# A nanobody against the mono-oxygenase YdhR

The target, YdhR from Pseudomonadota: MITAIVNFKLPADIDAQKAAELFKGSAPKYRGMKGLVRKYYLFDAEKRIGGGVYLWKSKADAEAVYTPQWQAYIAERYGAPPEIRYFETSVVVDNETDTILADAA

The starting binder, a nanobody: QVQLQESGGGLVEAGGSLRLSCLGSGLTGSLLYAGWFRQAPGKEREFVASIFIYSDSTNYADSVKGRFTISRDNAKNTVYLQMSSLKPEDTAVYYCAGLFSNNVFVWGQGTQVTVSS

## The site

The nanobody lies along a helical stretch of the target, from Pro68 to Tyr78, and reaches the following loop at Gly79, Ala80 and Pro81. Numbering is sequential along each chain, with no antibody scheme applied. Every structure and outcome here is computed by a predictive model rather than measured.

At the start, the binder's Tyr33, Ser50 and Asn59 hydrogen-bond to the target's Glu76, with framework Phe47 alongside. Binder residues Leu32, Phe52 and Leu99 cover the beginning of the helix, while Phe37, Phe105 and Trp107 meet its far end and the loop. The binder's Asn103 hydrogen-bonds to the backbone of the target's Tyr66, and its Glu44 forms a salt bridge with the target's Lys9, on a strand.

Each variant carries a pair of substitutions in the nanobody and is compared with the baseline, the best design up to that point.

## CDR1 and the target's Glu76

The Leu32Asn and Tyr33Gln change is predicted to hurt binding badly. In the baseline, Leu32 rests on the target's Pro68, while Tyr33 lies across Ala72 and Glu76 and hydrogen-bonds to the latter. The variant cannot be placed reliably, so its contacts are unknown, but both replacements are polar and offer less surface for packing.

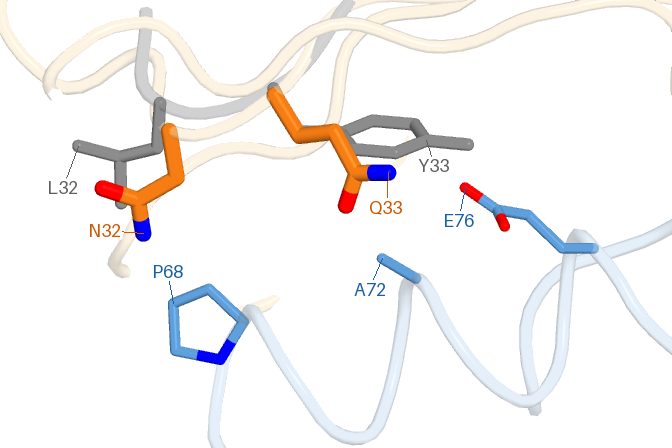
Tyr33Gln and Leu32Asn overlaid on the baseline pose near Pro68, Ala72 and Glu76, with old side chains gray, new ones orange and target residues blue. Each close-up shows one of several predicted models, with close polar atoms joined by dashes; the description keeps to bonds found in a majority of the models.

The Tyr33Gln and Asn103Val variant loses much of its predicted affinity and has no dependable pose. Glutamine can donate a hydrogen bond, but lacks the ring that covers the target's Ala72. Valine, meanwhile, has no polar side chain to offer the backbone around the target's Tyr66.

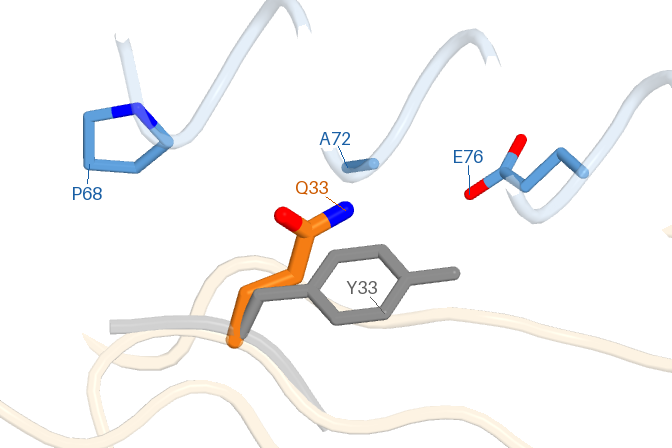
Tyr33Gln on the baseline pose, with the target's Pro68, Ala72 and Glu76.

With Tyr33Phe and Phe105Leu, the binder is modelled to engage the target far less strongly than the baseline does. Both look conservative, yet no convincing complex emerges. Phenylalanine lacks the hydroxyl that suits the target's Glu76, and leucine removes the ring lying against its Ala75 and Pro81. Either loss could be responsible.

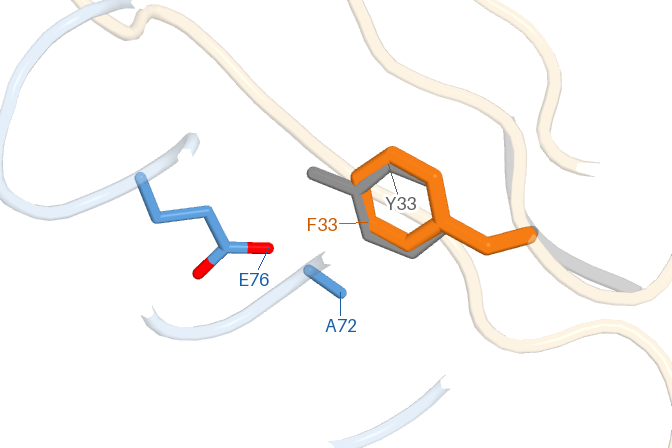
Tyr33Phe on the baseline pose, beside the target's Ala72 and Glu76.

Combining Tyr33Ile with Phe105Ile is predicted to damage binding severely, and the placement is again uncertain. Both positions stay hydrophobic, which suggests that greasiness alone is not enough. A branched side chain cannot reproduce a ring's flat face or hydrogen-bond to the target's Glu76.

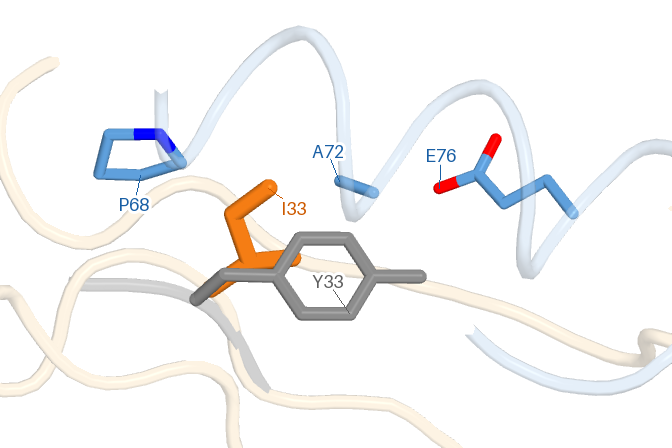
Tyr33Ile superposed on the baseline, with the target's Pro68, Ala72 and Glu76.

## The CDRs along the helix

The Phe52Asp and Asn103Asp variant suffers a large drop in computed affinity, with no trustworthy pose. Phe52 normally covers the target's Gln69 and Ala72, a surface that offers aspartate no compensating charge. At binder position 103, aspartate keeps asparagine's shape but cannot donate a side-chain hydrogen bond, and it may also be repelled by the target's nearby Glu63.

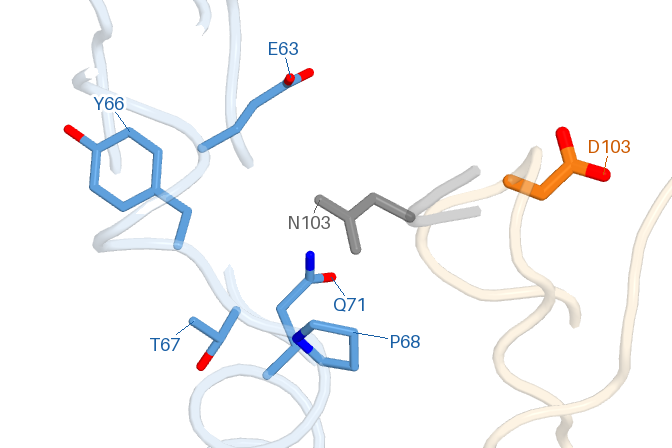
Asn103Asp on the baseline pose, among the target's Glu63, Tyr66, Thr67, Pro68 and Gln71.

The Leu32Phe and Tyr33Val variant is expected to hold the target much more weakly than the baseline does. Its orientation is unresolved. A ring may crowd the target's Pro68, while valine gives up tyrosine's reach and its hydrogen bond to the target's Glu76.

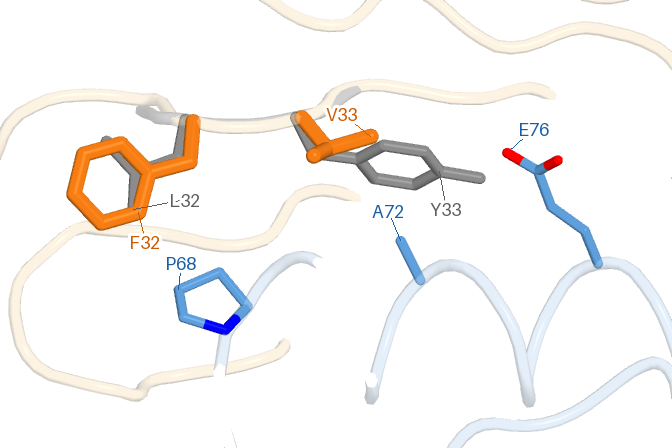
Tyr33Val and Leu32Phe on the baseline pose, with the target's Pro68, Ala72 and Glu76.

The Phe52Thr and Leu99Gln change is strongly unfavorable for predicted binding and leaves the docking in doubt. In the baseline these residues cover the early helix, Phe52 at the target's Gln69 and Ala72, and Leu99 at its Pro68 and Gln71. Making both polar plausibly strips away too much hydrophobic cover.

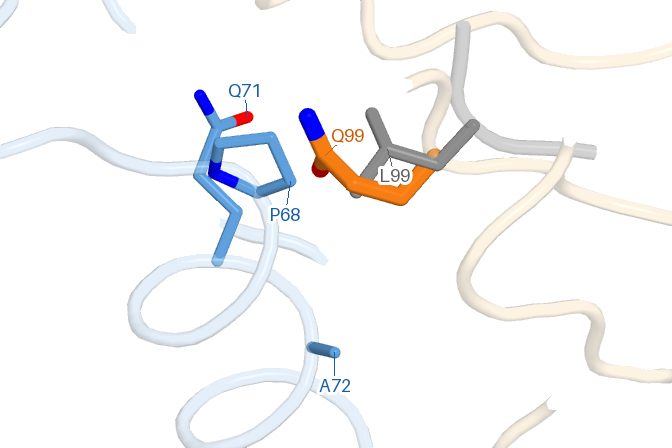
Leu99Gln near the target's Pro68, Gln71 and Ala72.

The Leu32Met and Ser50Tyr variant loses a great deal of modelled affinity, and no reliable arrangement is found. Methionine is a fairly mild replacement beside the target's Pro68. Tyrosine keeps a hydroxyl but carries it much farther out than serine does, so it probably cannot make the same bond to the target's Glu76.

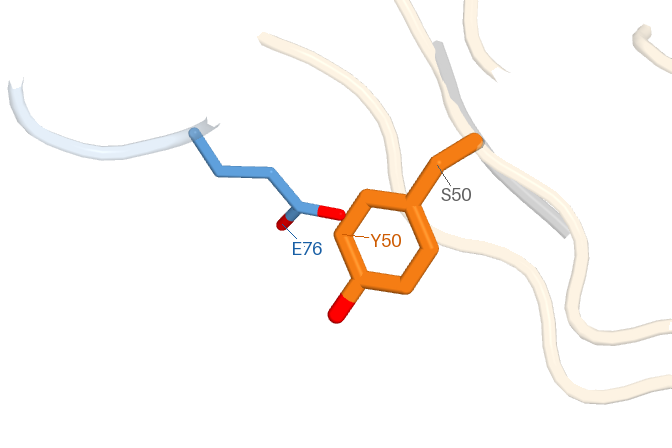
Ser50Tyr superposed on the baseline, next to the target's Glu76.

## Around the target's Pro68 and Gln71

With Gly29Tyr and Leu32Val, the binder is predicted to engage the target more strongly than the baseline does, and this variant becomes the new baseline. Val32 still rests on the target's Pro68, and residue 29 makes no consistent contact as either glycine or tyrosine. Over in CDR3, Asn103 gains a backbone hydrogen bond to the target's Gln71. A changed CDR1 shape may let the loops seat better, though neither substitution can be credited alone.

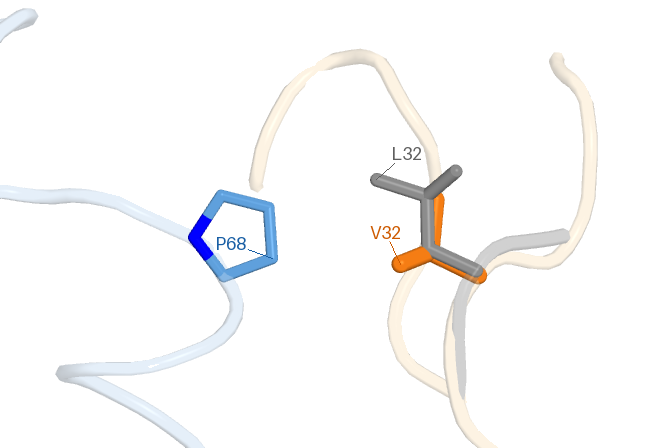
Leu32Val beside the target's Pro68.

The Val32Gly and Asn103Gln change hurts predicted binding greatly. Glycine lets go of the target's Pro68. The baseline's Asn103 touches that proline and hydrogen-bonds to the target's Tyr66 backbone and Gln71, whereas the longer glutamine only grazes Glu63, Tyr66 and Gln71. The binder's Leu99 also loses its contact with Gln71, so this whole end of the interface appears to loosen.

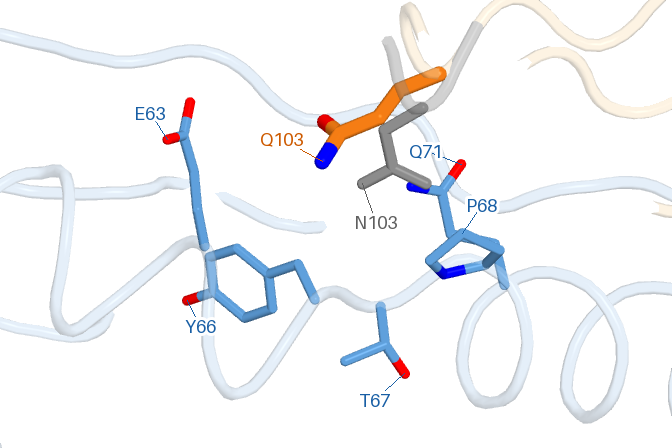
Asn103Gln with the target's Glu63, Tyr66, Thr67, Pro68 and Gln71.

The Asn103Gly and Phe105Arg variant falls far below the baseline in computed affinity and cannot be positioned with confidence. Glycine deletes the amide that sits by the target's Tyr66 and Gln71. Arginine brings a charge to the target's Ala75 and Pro81, which have nothing to pair with it.

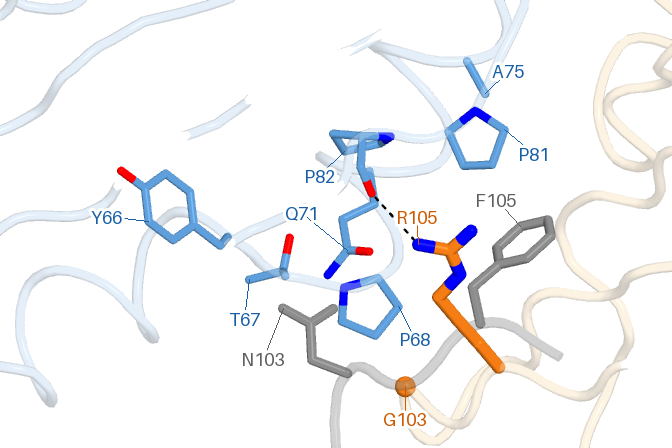
Phe105Arg and Asn103Gly, with the target's Tyr66, Pro68, Gln71, Ala75 and Pro81.

The Val32Asn and Phe105Arg variant is modelled to bind much less strongly than the baseline, again without a settled pose. Keeping Asn103 therefore does not rescue this arginine-bearing design. Both new side chains put polar groups where the baseline has nonpolar contacts, at the target's Pro68 and at its Ala75 and Pro81.

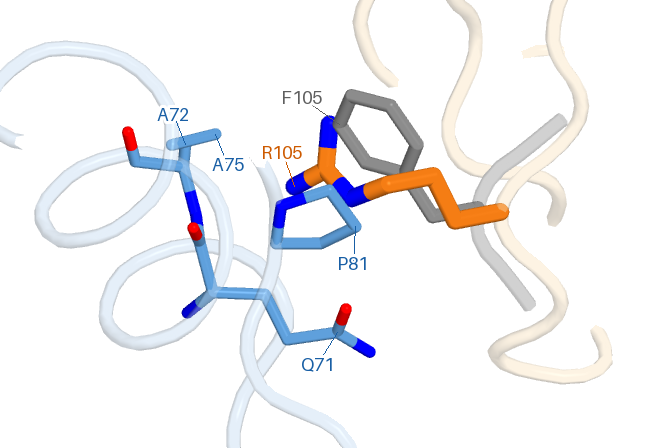
Phe105Arg on the baseline pose, near the target's Gln71, Ala72, Ala75 and Pro81.

Together, Tyr33Leu and Asn103Thr are predicted to be very harmful to binding, and the complex is poorly defined. Leucine cannot hydrogen-bond to the target's Glu76. Threonine is polar, but it is shorter than asparagine and may not reach the same partners on the target's Tyr66 and Gln71.

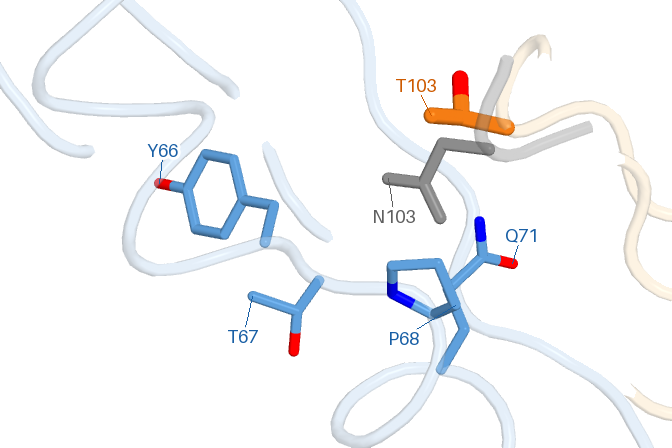
Asn103Thr on the baseline pose, with the target's Tyr66, Thr67, Pro68 and Gln71.

## The helix face and the residues around it

The Ala34Leu and Ile53Met variant loses predicted affinity. Neither position contacts the target consistently, before or after, yet the binder's Asn103 loses its contact with the target's Pro68 and its hydrogen bonds to Gln71. The effect looks indirect: extra bulk at position 34, or a different shape at 53, may shift the loops.

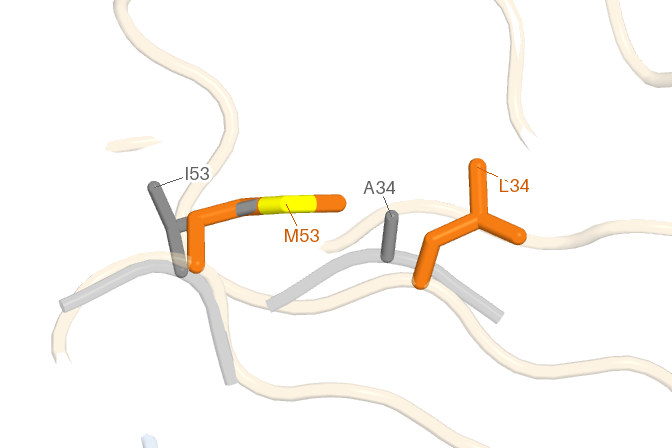
Ala34Leu and Ile53Met, with no target residue near enough to be drawn.

With Tyr33Lys and Asn59His, the binder is expected to engage the target far more weakly than the baseline does. Both original residues hydrogen-bond to the target's Glu76, and lysine might seem a natural partner for that acid. No credible pose results, however, which suggests that charge does not make up for losing the tyrosine ring and the asparagine's geometry.

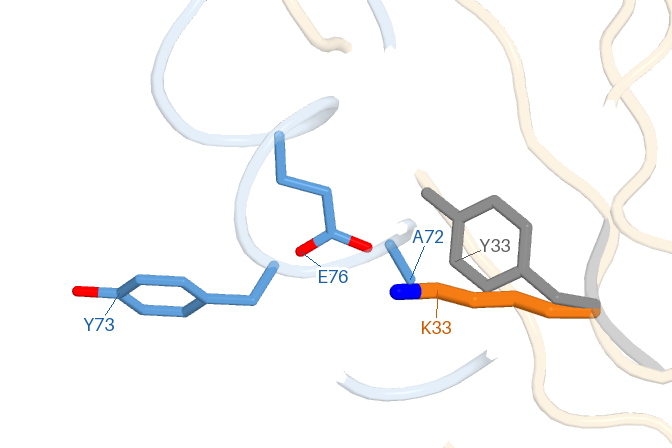
Tyr33Lys on the baseline pose, with the target's Ala72, Tyr73 and Glu76.

The Ser55Asp and Phe105Trp change helps predicted binding, and both substitutions are carried forward into a new baseline. Trp105 keeps phenylalanine's contacts with the target's Ala75 and Pro81, extends over Gln71 and Ala72, and hydrogen-bonds to Gln71, as an indole NH can. Residue 55 has no stable contact in either form, so tryptophan is the likelier cause, although it is not tested alone.

The rest of the interface adjusts too. The binder's Arg45 gains a hydrogen bond to the backbone of the target's Gly79, and its Phe52 now reaches Pro68. Asn103 gives up the target's Tyr66 and Pro68 and its own backbone bond to Gln71, keeping its side-chain bond to that glutamine.

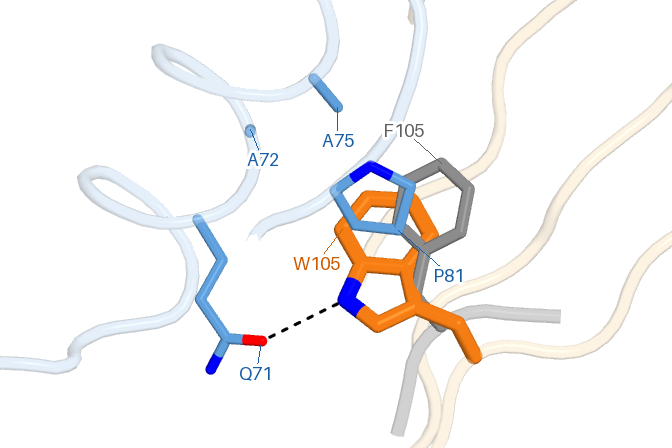
Phe105Trp with the target's Gln71, Ala72, Ala75 and Pro81.

The Phe52Asn and Asn103Ser variant has lower computed affinity than the baseline. Where Phe52 covers the target's Pro68, Gln69 and Ala72, asparagine makes no lasting contact. Ser103 only brushes the target's Gln71, without the hydrogen bond. Both replacements seem too short to reach the helix properly.

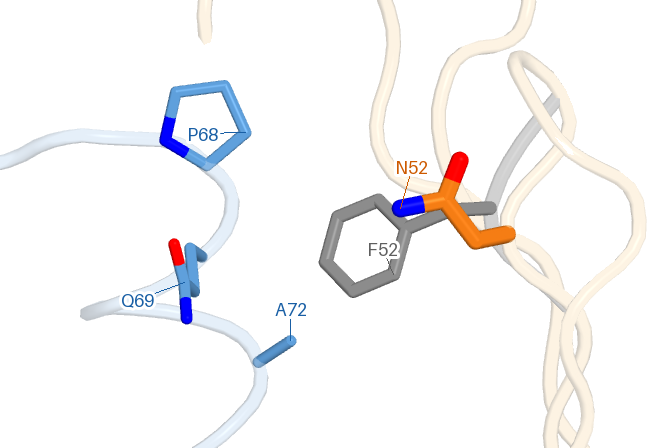
Phe52Asn near the target's Pro68, Gln69 and Ala72.

The Phe52Thr and Trp105Val variant is predicted to bind far less strongly than the baseline and has no well-defined placement. Between them, the original rings cover the target from Pro68 to Ala75 and on to Pro81. Small branched side chains probably leave much of that surface bare, and valine cannot hydrogen-bond to the target's Gln71.

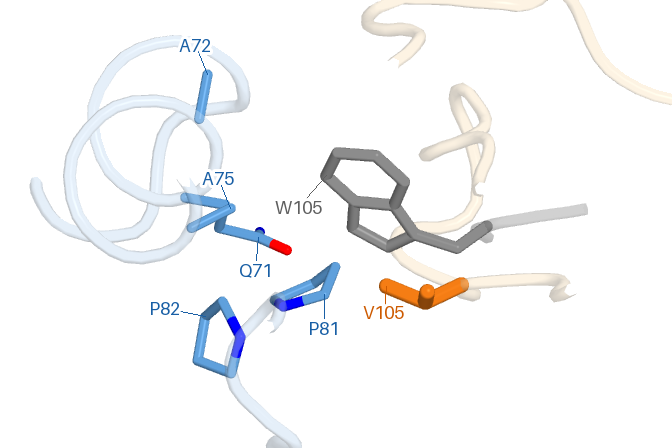
Trp105Val with the target's Gln71, Ala72, Ala75, Pro81 and Pro82.

The Ser50Val and Leu99Tyr change is a large setback for modelled binding, with the pose left uncertain. Valine removes a hydroxyl that bonds to the target's Glu76 and puts a nonpolar group beside the charge. Tyrosine may be too bulky for the space leucine fills against the target's Pro68 and Gln71.

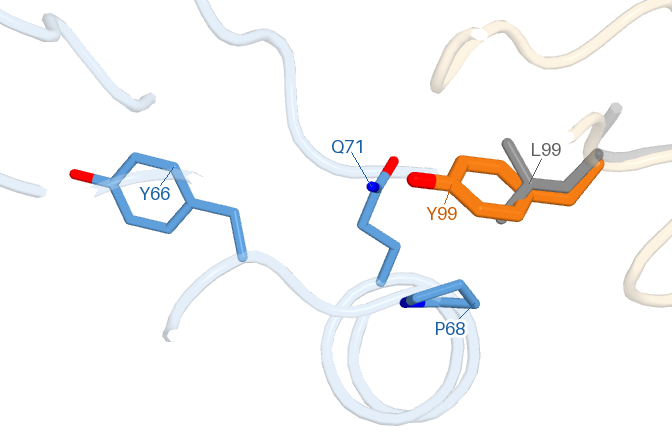
Leu99Tyr on the baseline pose, near the target's Tyr66, Pro68 and Gln71.

## The final complex

The best design overall carries Gly29Tyr, Leu32Val, Ser55Asp and Phe105Trp. Its predicted binding is far better than that of the starting nanobody, though confidence in the modelled interface is only moderate.

Its sequence: QVQLQESGGGLVEAGGSLRLSCLGSGLTYSLVYAGWFRQAPGKEREFVASIFIYDDSTNYADSVKGRFTISRDNAKNTVYLQMSSLKPEDTAVYYCAGLFSNNVWVWGQGTQVTVSS

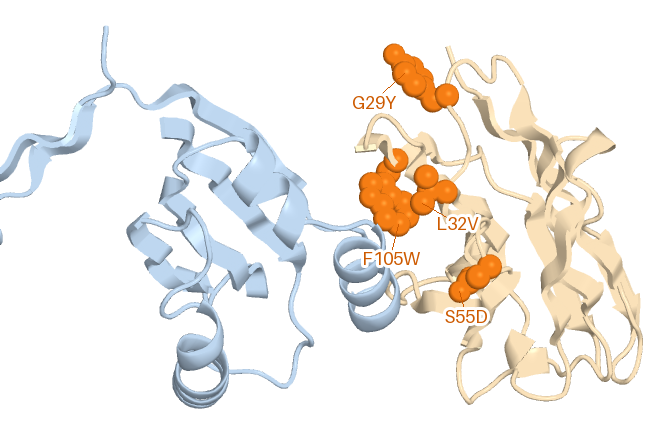
The whole final complex, with the target pale blue, the binder pale orange and the side chains that differ from the start as orange spheres.

## What YdhR wants from a binder

Because substitutions come in pairs, preferences at single positions are inferences. Around the target's Glu76, the predictions favor neutral hydrogen-bond donors of the right length: the binder's Tyr33, Ser50 and Asn59. Every variant that replaces one of them fares much worse, even with phenylalanine or lysine at 33.

Along the helix, the predictions favor aromatic cover. Binder position 52 suits phenylalanine over the target's Pro68, Gln69 and Ala72, and position 105 suits tryptophan, which spans Gln71 to Pro81 and adds a hydrogen bond. Beside the target's Pro68, modest aliphatic side chains do best, with valine at binder position 32 and leucine at 99. Asparagine remains the choice at 103, bonding to the target's Gln71.

The framework contributes as well, though its contacts are never varied. The binder's Phe37, Phe47 and Trp107 lie against the helix end and loop, Arg45 bonds to the target's Gly79 backbone, and Glu44 pairs with its Lys9.

The predictions argue against trading the rings at binder positions 33, 52 and 105 for small or charged residues, against polar or aromatic side chains at 32 and 99, and against larger ones at 50. Even positions off the interface deserve care, since changes there can disturb the modelled contacts of CDR3.